# A nanobody against the UPF0434 protein DCG06_15030

The target was DCG06_15030, a small bacterial protein of the UPF0434 family, and the binder was a nanobody.

Target sequence: MALSQELLDILVCPESKQALVYFADEGFLFCPESRLKYRIEDDIPVMLVDEAERLDESAAKALMATAPQGN

Starting nanobody: QVQLVETGGGLVQTGGSLRLSCKASGRTYSIDVMGWFRQAPGKERDFVAKILWVNGRTTYADSVKGRFTISRDNASNMVYLLMNNLKPEDTAVYYCAALGLEEPSAHHAYYVAYWGQGTQVTVSS

This is the structural model for those sequences.
């Protein structure tokens, strides 16, 4: 199930305060600036830095190469 | 807590312009995003524009790109929406929105969305 569009339109990373990318098929939100990956539980994003996975630079770059095409 | 008050709505002819203002008060230091949504009669509330507080980056809905401009004044905690080349389909109640980070303890922080009461914009043909 997908997040509401209203929420997706306004959420930002709580650490960097910058944009998130929604990987809808995989079911998570990712912040390229902080390299933090936020899981989604029951259509609710878990926006807690302490529970987020931080990817290293190479993993983040690889992930962003697969990012959904928004435009 | 954050309170948002919109002003600047009204009646304008097609092709006209309006500037909406939104004043944030209360715990404004917790605001990370401000933006505008709109709700046309019989429709769901839709995104219009947002501005990130940290770096001023703006994002617009496709339907308003090139016509609307969101801006901010950090000193006054104001956000503006300049609406040019208005069309009848822009008729809606416009809501200011803010995303505030709540930190009730060192272990938990979460976002809360705040909404204004709305201001009516009517574009006549």

The site on the target included helical residues (Glu6, Leu7, Asp9, Ile10 and Glu51), a loop from Leu11 to Gln18, and another from Ile44 to Leu48. Numbering runs sequentially along each chain and follows no antibody scheme.

All structures and binding changes here came from a computational model judging predicted interfaces, and none was measured. Each mutant was built from and compared with the reference, meaning the best design up to that point, initially the starting nanobody.

## CDR3 and CDR1

The first mutant had glycine in place of Ser105, a binder CDR3 residue with no steady hold on the target. The edit left a predicted weaker binder and was dropped. No reliable pose emerged, so contacts could not explain the result, though glycine may have loosened the loop.

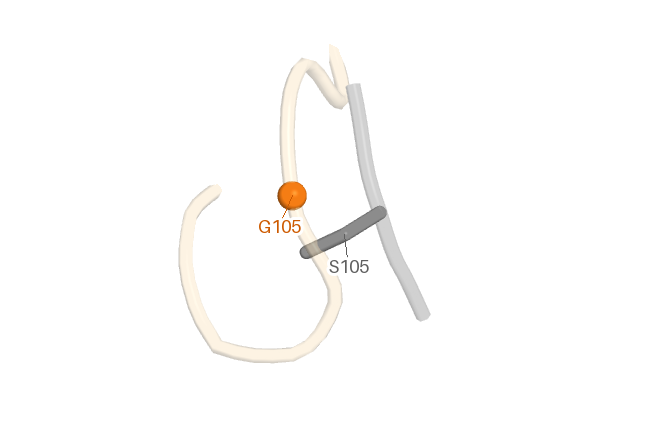
Glycine in place of Ser105, overlaid on the reference's pose, with no target residue near enough to draw; close-ups show old side chains in gray, new ones in orange and target residues in blue. The close-ups each come from a single predicted structure, whose polar contacts are dashed; a bond that most other predictions lack is treated as absent in the text.

The next mutant had glutamate in place of Asp32 in CDR1, which lay against target Lys17 and formed a salt bridge with it. Its predicted affinity decreased sharply, and the reference stayed. The complex could not be modelled with confidence. Since the charge was unchanged, the extra methylene probably fitted poorly.

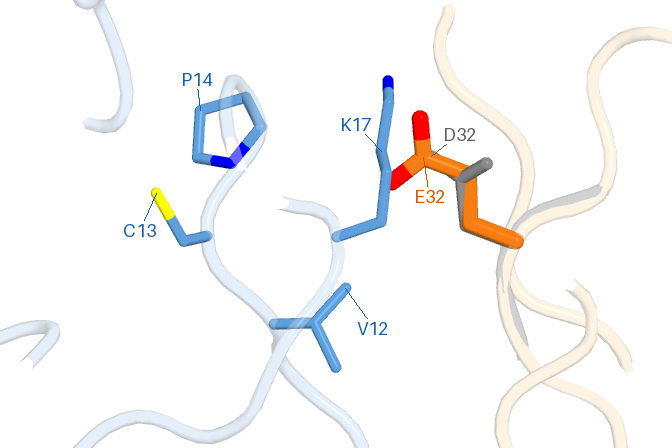
Glutamate in place of Asp32, overlaid on the reference's pose, with target Val12, Cys13, Pro14 and Lys17.

## The target's helix and the CDR2 edge

One mutant combined tyrosine in place of Val54 in CDR2 with leucine in place of His108 and isoleucine in place of Ala113 in CDR3. Val54 had rested on target Lys17, while the other two had no stable contact. Introducing these edits raised the predicted affinity, and the mutant became the reference. Ile113 settled against target Glu6, Leu7 and Ile10, Leu108 grazed Leu48, and Tyr54 had no steady partner in this model. Binder Phe37 also reached target Ile10, and binder Arg57 hydrogen-bonded to Gln18. Covering the helix's nonpolar face was a plausible benefit, but no edit was tested alone.

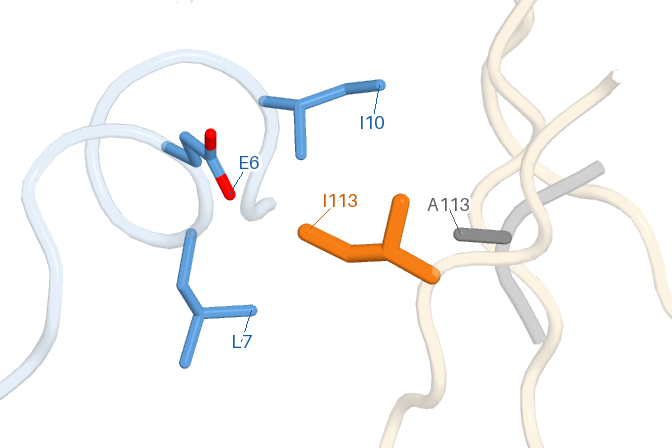
Isoleucine in place of Ala113, with target Glu6, Leu7 and Ile10.

In CDR2 came asparagine in place of Leu52 and aspartate in place of Asn55. Leu52 by then only brushed target Val12 and Lys17, and Asn55 had no lasting contact. The pair was a predicted improvement and was carried forward. Asn52 hydrogen-bonded to the backbone of target Lys17, Asp55 lightly touched Gln18, and binder Ala109 came to rest on target Met47. Polar groups may have suited this loop edge better, although the two contributions could not be separated.

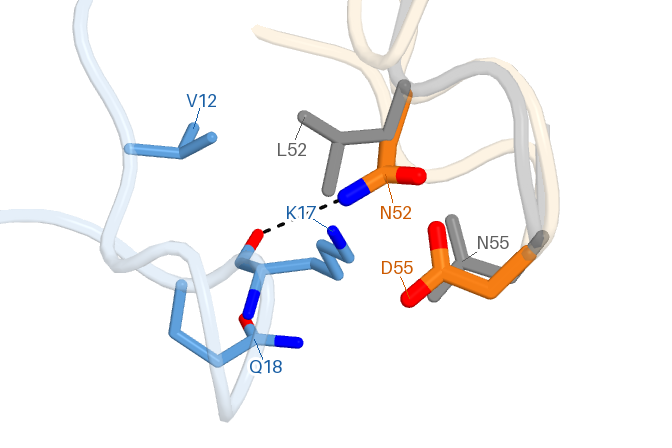
Asparagine in place of Leu52 and aspartate in place of Asn55, with target Val12, Lys17 and Gln18.

## The CDR3 tyrosines and CDR2 side chains

Another mutant carried glutamate in place of Asp32, isoleucine in place of Tyr110 and alanine in place of Tyr111. On the target, Asp32 had paired with Lys17, Tyr110 had skimmed Ile44, Pro45 and Met47, and Tyr111 had covered Leu11, Val12, Pro14 and Met47. The mutant was predicted to underperform the reference by a wide margin and was discarded. Glu32 kept the salt bridge without the packing, Ile110 lay on Ile44, and Ala111 only grazed Leu7, Leu11 and Pro45. Binder Leu101 closed onto Pro14 and Met47, while Ala109 left Met47. Removing the ring at 111 probably uncovered a hydrophobic patch, but Glu32 had already been costly alone.

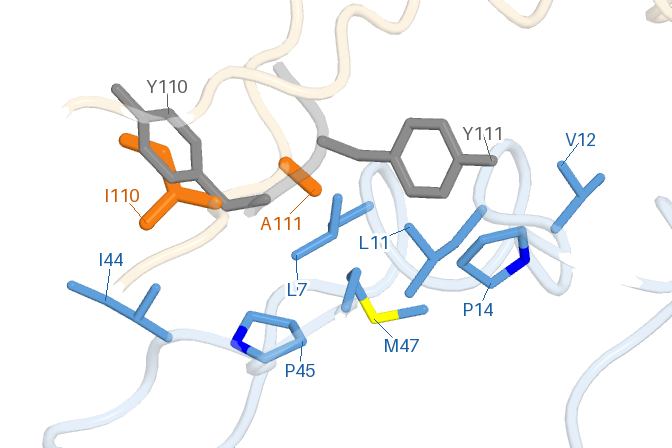
Alanine in place of Tyr111 and isoleucine in place of Tyr110, with target Leu7, Leu11, Val12, Pro14, Ile44, Pro45 and Met47.

Glutamate in place of Arg57 changed a CDR2 residue that hydrogen-bonded to target Gln18. It left a binder predicted to be about equally good, and the reference kept arginine. Glu57 made no steady contact, suggesting that the bond had been worth little, as is common where water competes.

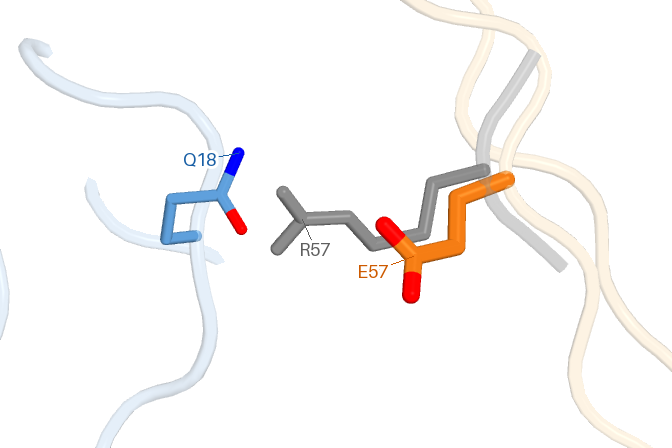
Glutamate in place of Arg57, with target Gln18.

Phenylalanine in place of Tyr111 removed the hydroxyl from the ring covering target Leu11, Val12, Pro14 and Met47. The mutant's computed affinity decreased steeply, so tyrosine stayed. Phe111 held three of those partners but lost Pro14. Binder Asp32 also stopped packing against target Lys17, while binder Arg57 leaned onto Gln18. The hydroxyl may have helped seat the ring, though no hydrogen bond from it was evident in the reference.

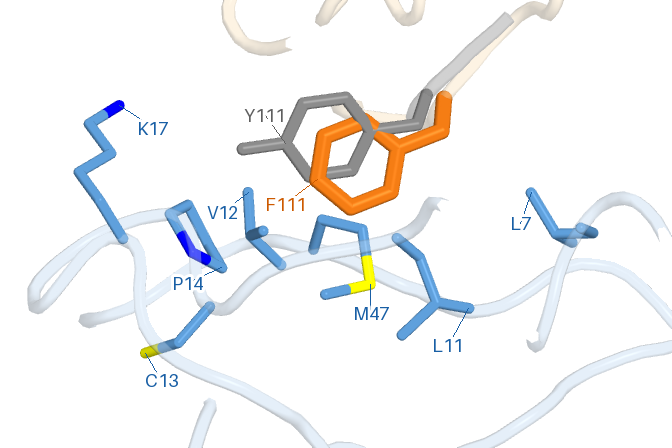
Phenylalanine in place of Tyr111, with target Leu7, Leu11, Val12, Cys13, Pro14, Lys17 and Met47.

The next edit was glutamate in place of Trp53, a CDR2 residue without steady target contact. Introducing it raised the predicted affinity, and this mutant became the reference. Glu53 had no steady partner either, so contacts did not explain the gain. An effect on the shape of CDR2 was one possibility.

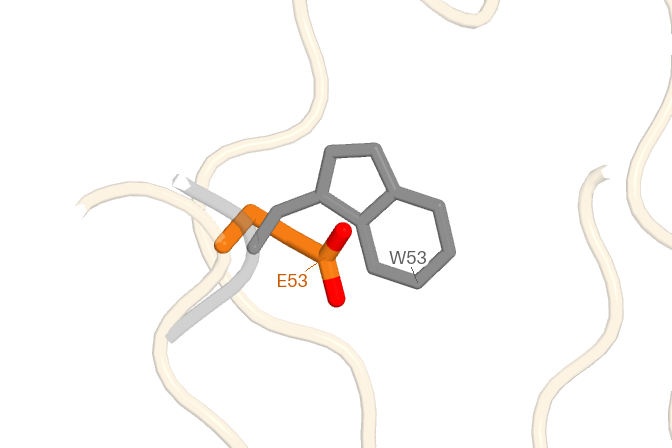
Glutamate in place of Trp53, with no target residue near enough to draw.

## Around target Met47 and Lys17

Valine in place of Leu101 shortened a CDR3 side chain that just reached target Pro14 and Met47. This was a large predicted setback and was not kept. Val101 had no stable contact. Binder Ala109 also lost its packing on target Met47 and Leu48, along with the backbone-to-backbone hydrogen bond it made to Met47 in the reference. Leucine may therefore have supported the loop that presented Ala109.

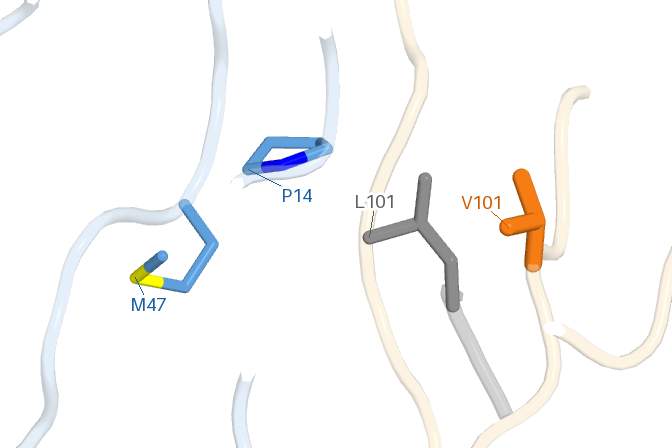
Valine in place of Leu101, with target Pro14 and Met47.

The following mutant had isoleucine in place of Tyr54, asparagine in place of Asp55 and proline in place of Ala109. In the current reference, Tyr54 lay on target Lys17, Asp55 hydrogen-bonded to Gln18, and Ala109 held Met47 and Leu48. The mutant was predicted to fall far short of the reference and was set aside. It gave no dependable pose. Proline lacks an amide hydrogen and restricts the backbone, which could have disrupted the pairing with Met47, but its effect was not isolated.

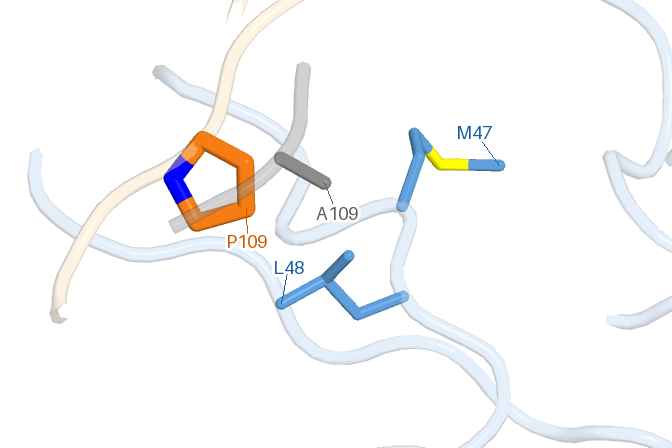
Proline in place of Ala109, with target Met47 and Leu48.

Leucine in place of Tyr54 exchanged the ring resting on target Lys17 for an aliphatic side chain. The edit left an about equally good binder in the prediction, and tyrosine was retained. Leu54 lay against Lys17 too, suggesting that either residue could cover the lysine's hydrocarbon stem.

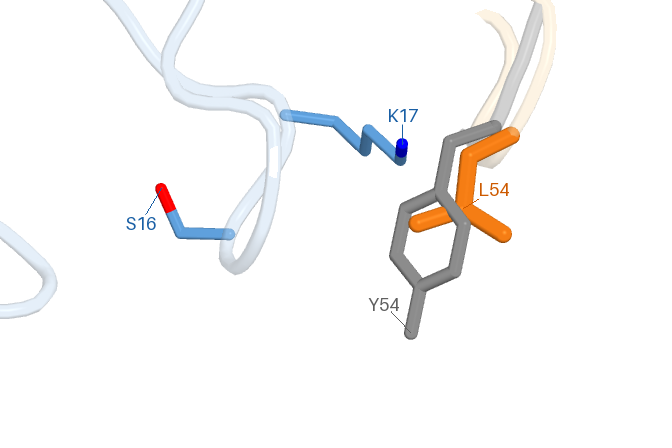
Leucine in place of Tyr54, with target Ser16 and Lys17.

## CDR3 flanks and the Val12 loop

Histidine in place of Tyr110 came with leucine in place of Ile113. Tyr110 now sat on target Ile44, and Ile113 on Glu6, Leu7 and Ile10. Predicted affinity decreased, and neither edit was kept. His110 only brushed Met47 and Leu48, Leu113 kept Leu7 and Ile10 but lost Glu6, and binder Ala109 lost both its backbone bond and its packing. Either edit could have shifted CDR3.

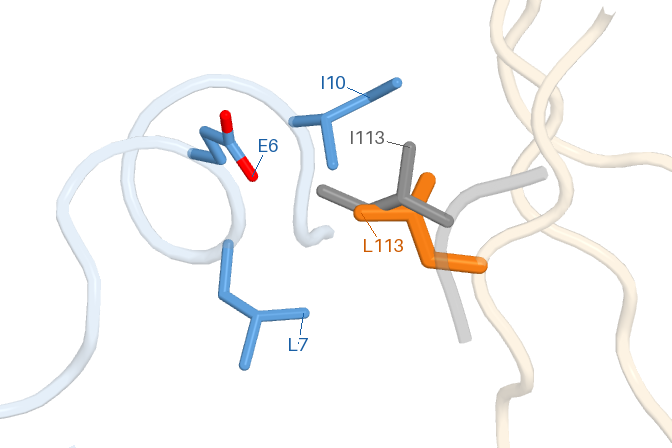
Leucine in place of Ile113, with target Glu6, Leu7 and Ile10.

A further mutant had tyrosine in place of Asp32, glutamate in place of Asn52 and phenylalanine in place of His107. Asp32 and Asn52 had bonded to the charged tip and backbone of target Lys17, respectively, while His107 in CDR3 grazed Leu48 and Glu51. Introducing the three greatly lowered the modelled affinity, and the reference stood. Tyr32 spread over Val12, Pro14 and Lys17, Glu52 merely brushed Val12 and Lys17, and Phe107 touched what histidine had. Binder Tyr111 traded Pro14 for a hydrogen bond to the Val12 backbone, Leu101 pressed on Met47, and Asp55 lost its bond to Gln18. The added packing apparently could not replace both polar links to Lys17.

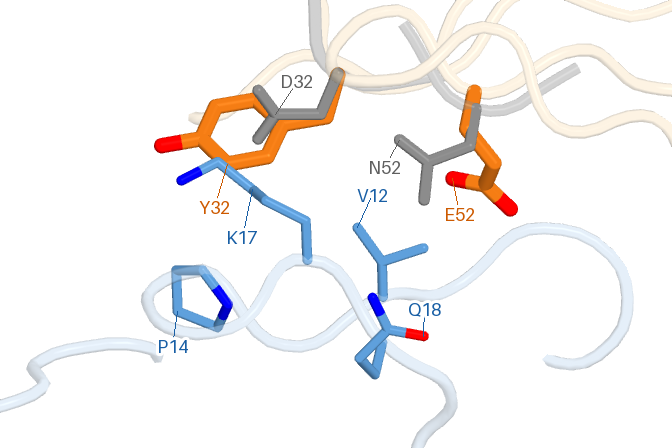
Tyrosine in place of Asp32 and glutamate in place of Asn52, with target Val12, Pro14, Lys17 and Gln18.

Glutamine in place of Tyr110 altered only the binder residue lying on target Ile44. It was a predicted setback and was dropped. Gln110 still lay on Ile44, so the contacts gave no clear reason, though a flexible amide may have covered that nonpolar residue less well than a ring.

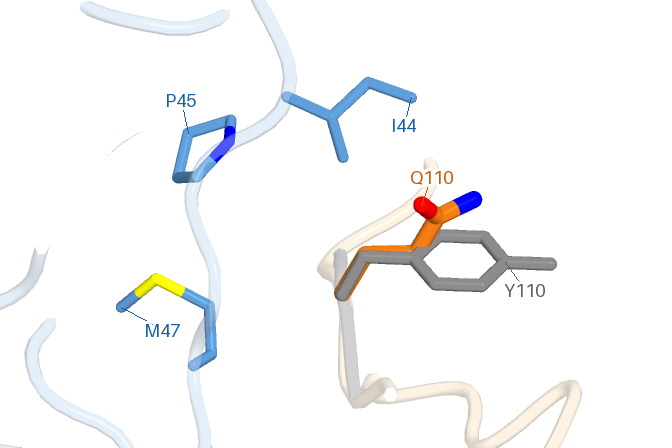
Glutamine in place of Tyr110, with target Ile44, Pro45 and Met47.

Three CDR3 edits came together: phenylalanine in place of Leu99, phenylalanine in place of Leu108 and threonine in place of Tyr111. Leu99 had rested on target Ile10 and Leu11, Leu108 had skimmed Leu48, and Tyr111 had bridged the two target loops. The mutant was predicted to underperform the reference badly and was not adopted. Its pose was uncertain. Losing tyrosine was a likely contributor, given the phenylalanine result at 111, but crowding by the new rings was also possible.

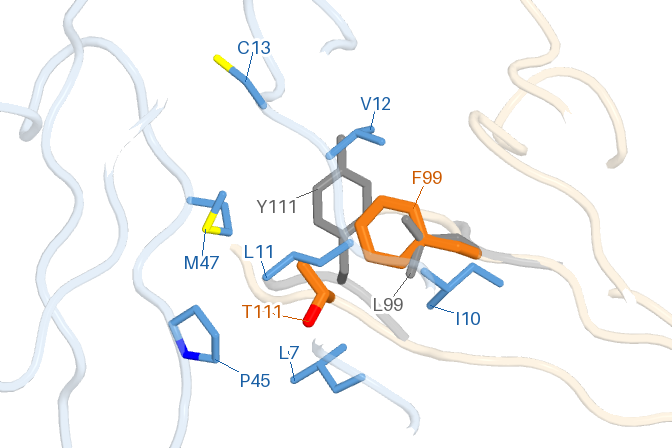
Threonine in place of Tyr111 and phenylalanine in place of Leu99, with target Leu7, Ile10, Leu11, Val12, Cys13, Pro45 and Met47.

## Helix packing and the Pro14–Met47 patch

Phenylalanine in place of Ile113 enlarged the side chain facing target Glu6, Leu7 and Ile10. It left a much weaker predicted binder, so isoleucine stayed. Phe113 touched the same helix residues, but binder Ala109 no longer packed against target Met47. The bulkier ring may have displaced CDR3.

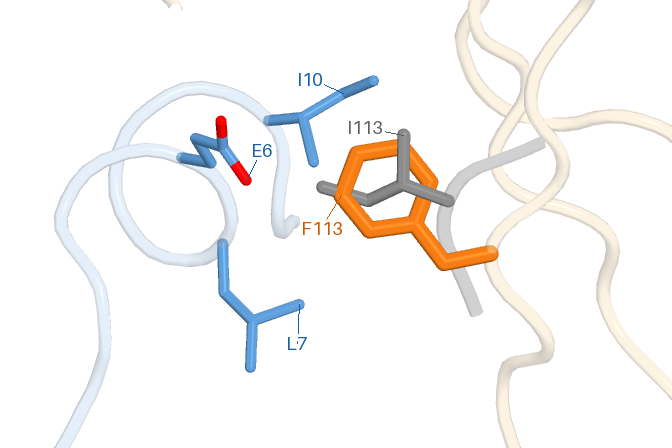
Phenylalanine in place of Ile113, with target Glu6, Leu7 and Ile10.

The next mutant had histidine in place of Asp55, methionine in place of Tyr110 and phenylalanine in place of Tyr111. These residues had engaged target Gln18, Ile44 and the patch around Val12 and Met47, respectively. Predicted affinity decreased heavily, and the edits were discarded. No trustworthy pose was obtained. Phe111 had caused a large predicted loss alone, so little could be inferred about the other two.

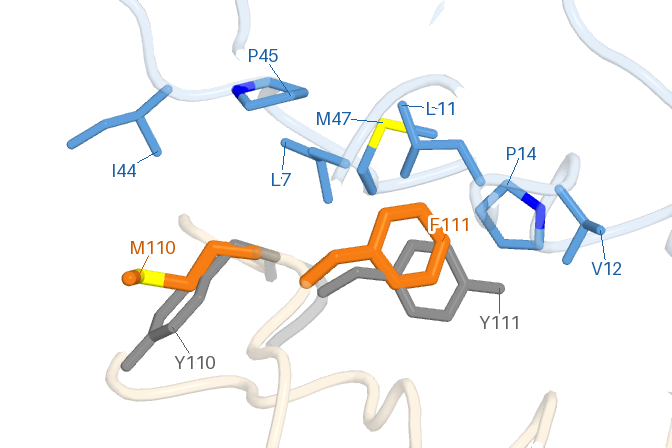
Phenylalanine in place of Tyr111 and methionine in place of Tyr110, with target Leu7, Leu11, Val12, Pro14, Ile44, Pro45 and Met47.

Methionine in place of Leu101 was paired with serine in place of Ile113. Leu101 had lightly touched target Pro14 and Met47, and Ile113 had covered the helix. Introducing the pair markedly lowered the predicted affinity, and the reference was unchanged. Met101 rested on Pro14 and binder Arg45 on target Glu6, but Ser113 had no steady contact. Binder Ala109 again lost its hold on Met47 and Leu48. Serine was probably too small and polar for the helix face, although methionine may have contributed.

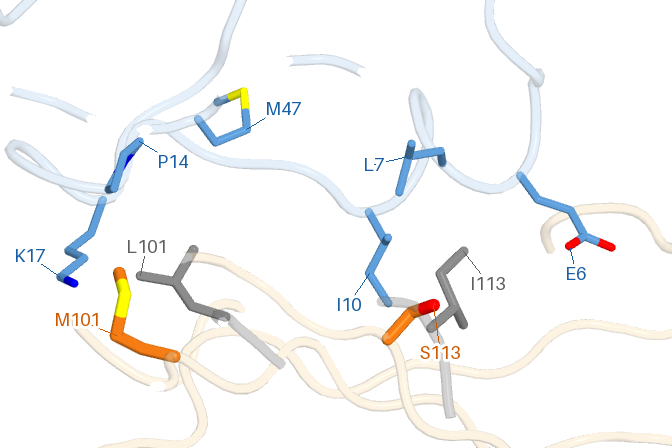
Serine in place of Ile113 and methionine in place of Leu101, with target Glu6, Leu7, Ile10, Pro14, Lys17 and Met47.

## What the predictions favored on this target

The best design was the reference established by glutamate in place of Trp53, which also carried Asn52, Tyr54, Asp55, Leu108 and Ile113. It was predicted to bind far better than the starting nanobody, with moderate confidence in its interface.

Final nanobody: QVQLVETGGGLVQTGGSLRLSCKASGRTYSIDVMGWFRQAPGKERDFVAKINEYDGRTTYADSVKGRFTISRDNASNMVYLLMNNLKPEDTAVYYCAALGLEEPSAHLAYYVIYWGQGTQVTVSS

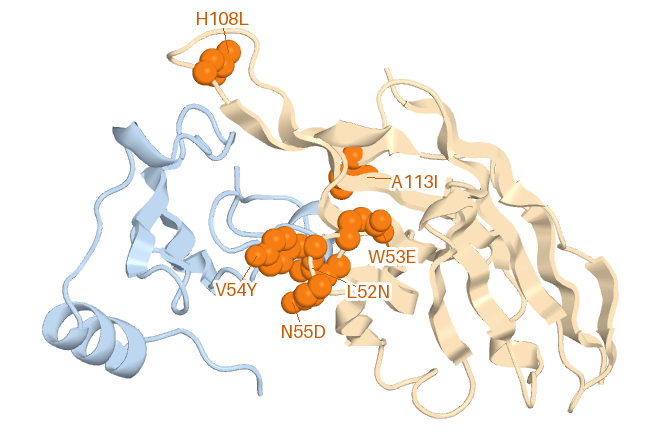
The whole final complex, with the target in pale blue, the binder in pale orange and side chains that differ from the start as orange spheres.

Along the target's helix, the predictions favored mid-sized hydrophobic cover, with binder Ile113 against Leu7 and Ile10, and Val33 and Leu99 also meeting Ile10. Binder Phe37, Arg45, Phe47, Lys50 and Trp115 engaged target Glu6 or Asp9, but were never varied.

Between the target's loops, they favored tyrosine specifically at binder position 111, covering Leu11, Val12, Pro14 and Met47. Nearby they preferred Tyr110 on target Ile44 and leucine at 101. Binder Ala109's grip on Met47 and Leu48 was worth protecting, since several mutants with weaker predicted binding lost it without any edit at that position.

Around target Lys17, the preferred design used a short acid at binder position 32 for the salt bridge and asparagine at 52 for the backbone, with Asp55 bonding to Gln18. Position 54 accepted tyrosine or leucine, 57 tolerated charge reversal, and 53 did better as glutamate than as tryptophan.

The edits to avoid, by these predictions, were lengthening Asp32, replacing either CDR3 tyrosine, shortening Leu101, enlarging Ile113 to phenylalanine and putting glycine at 105.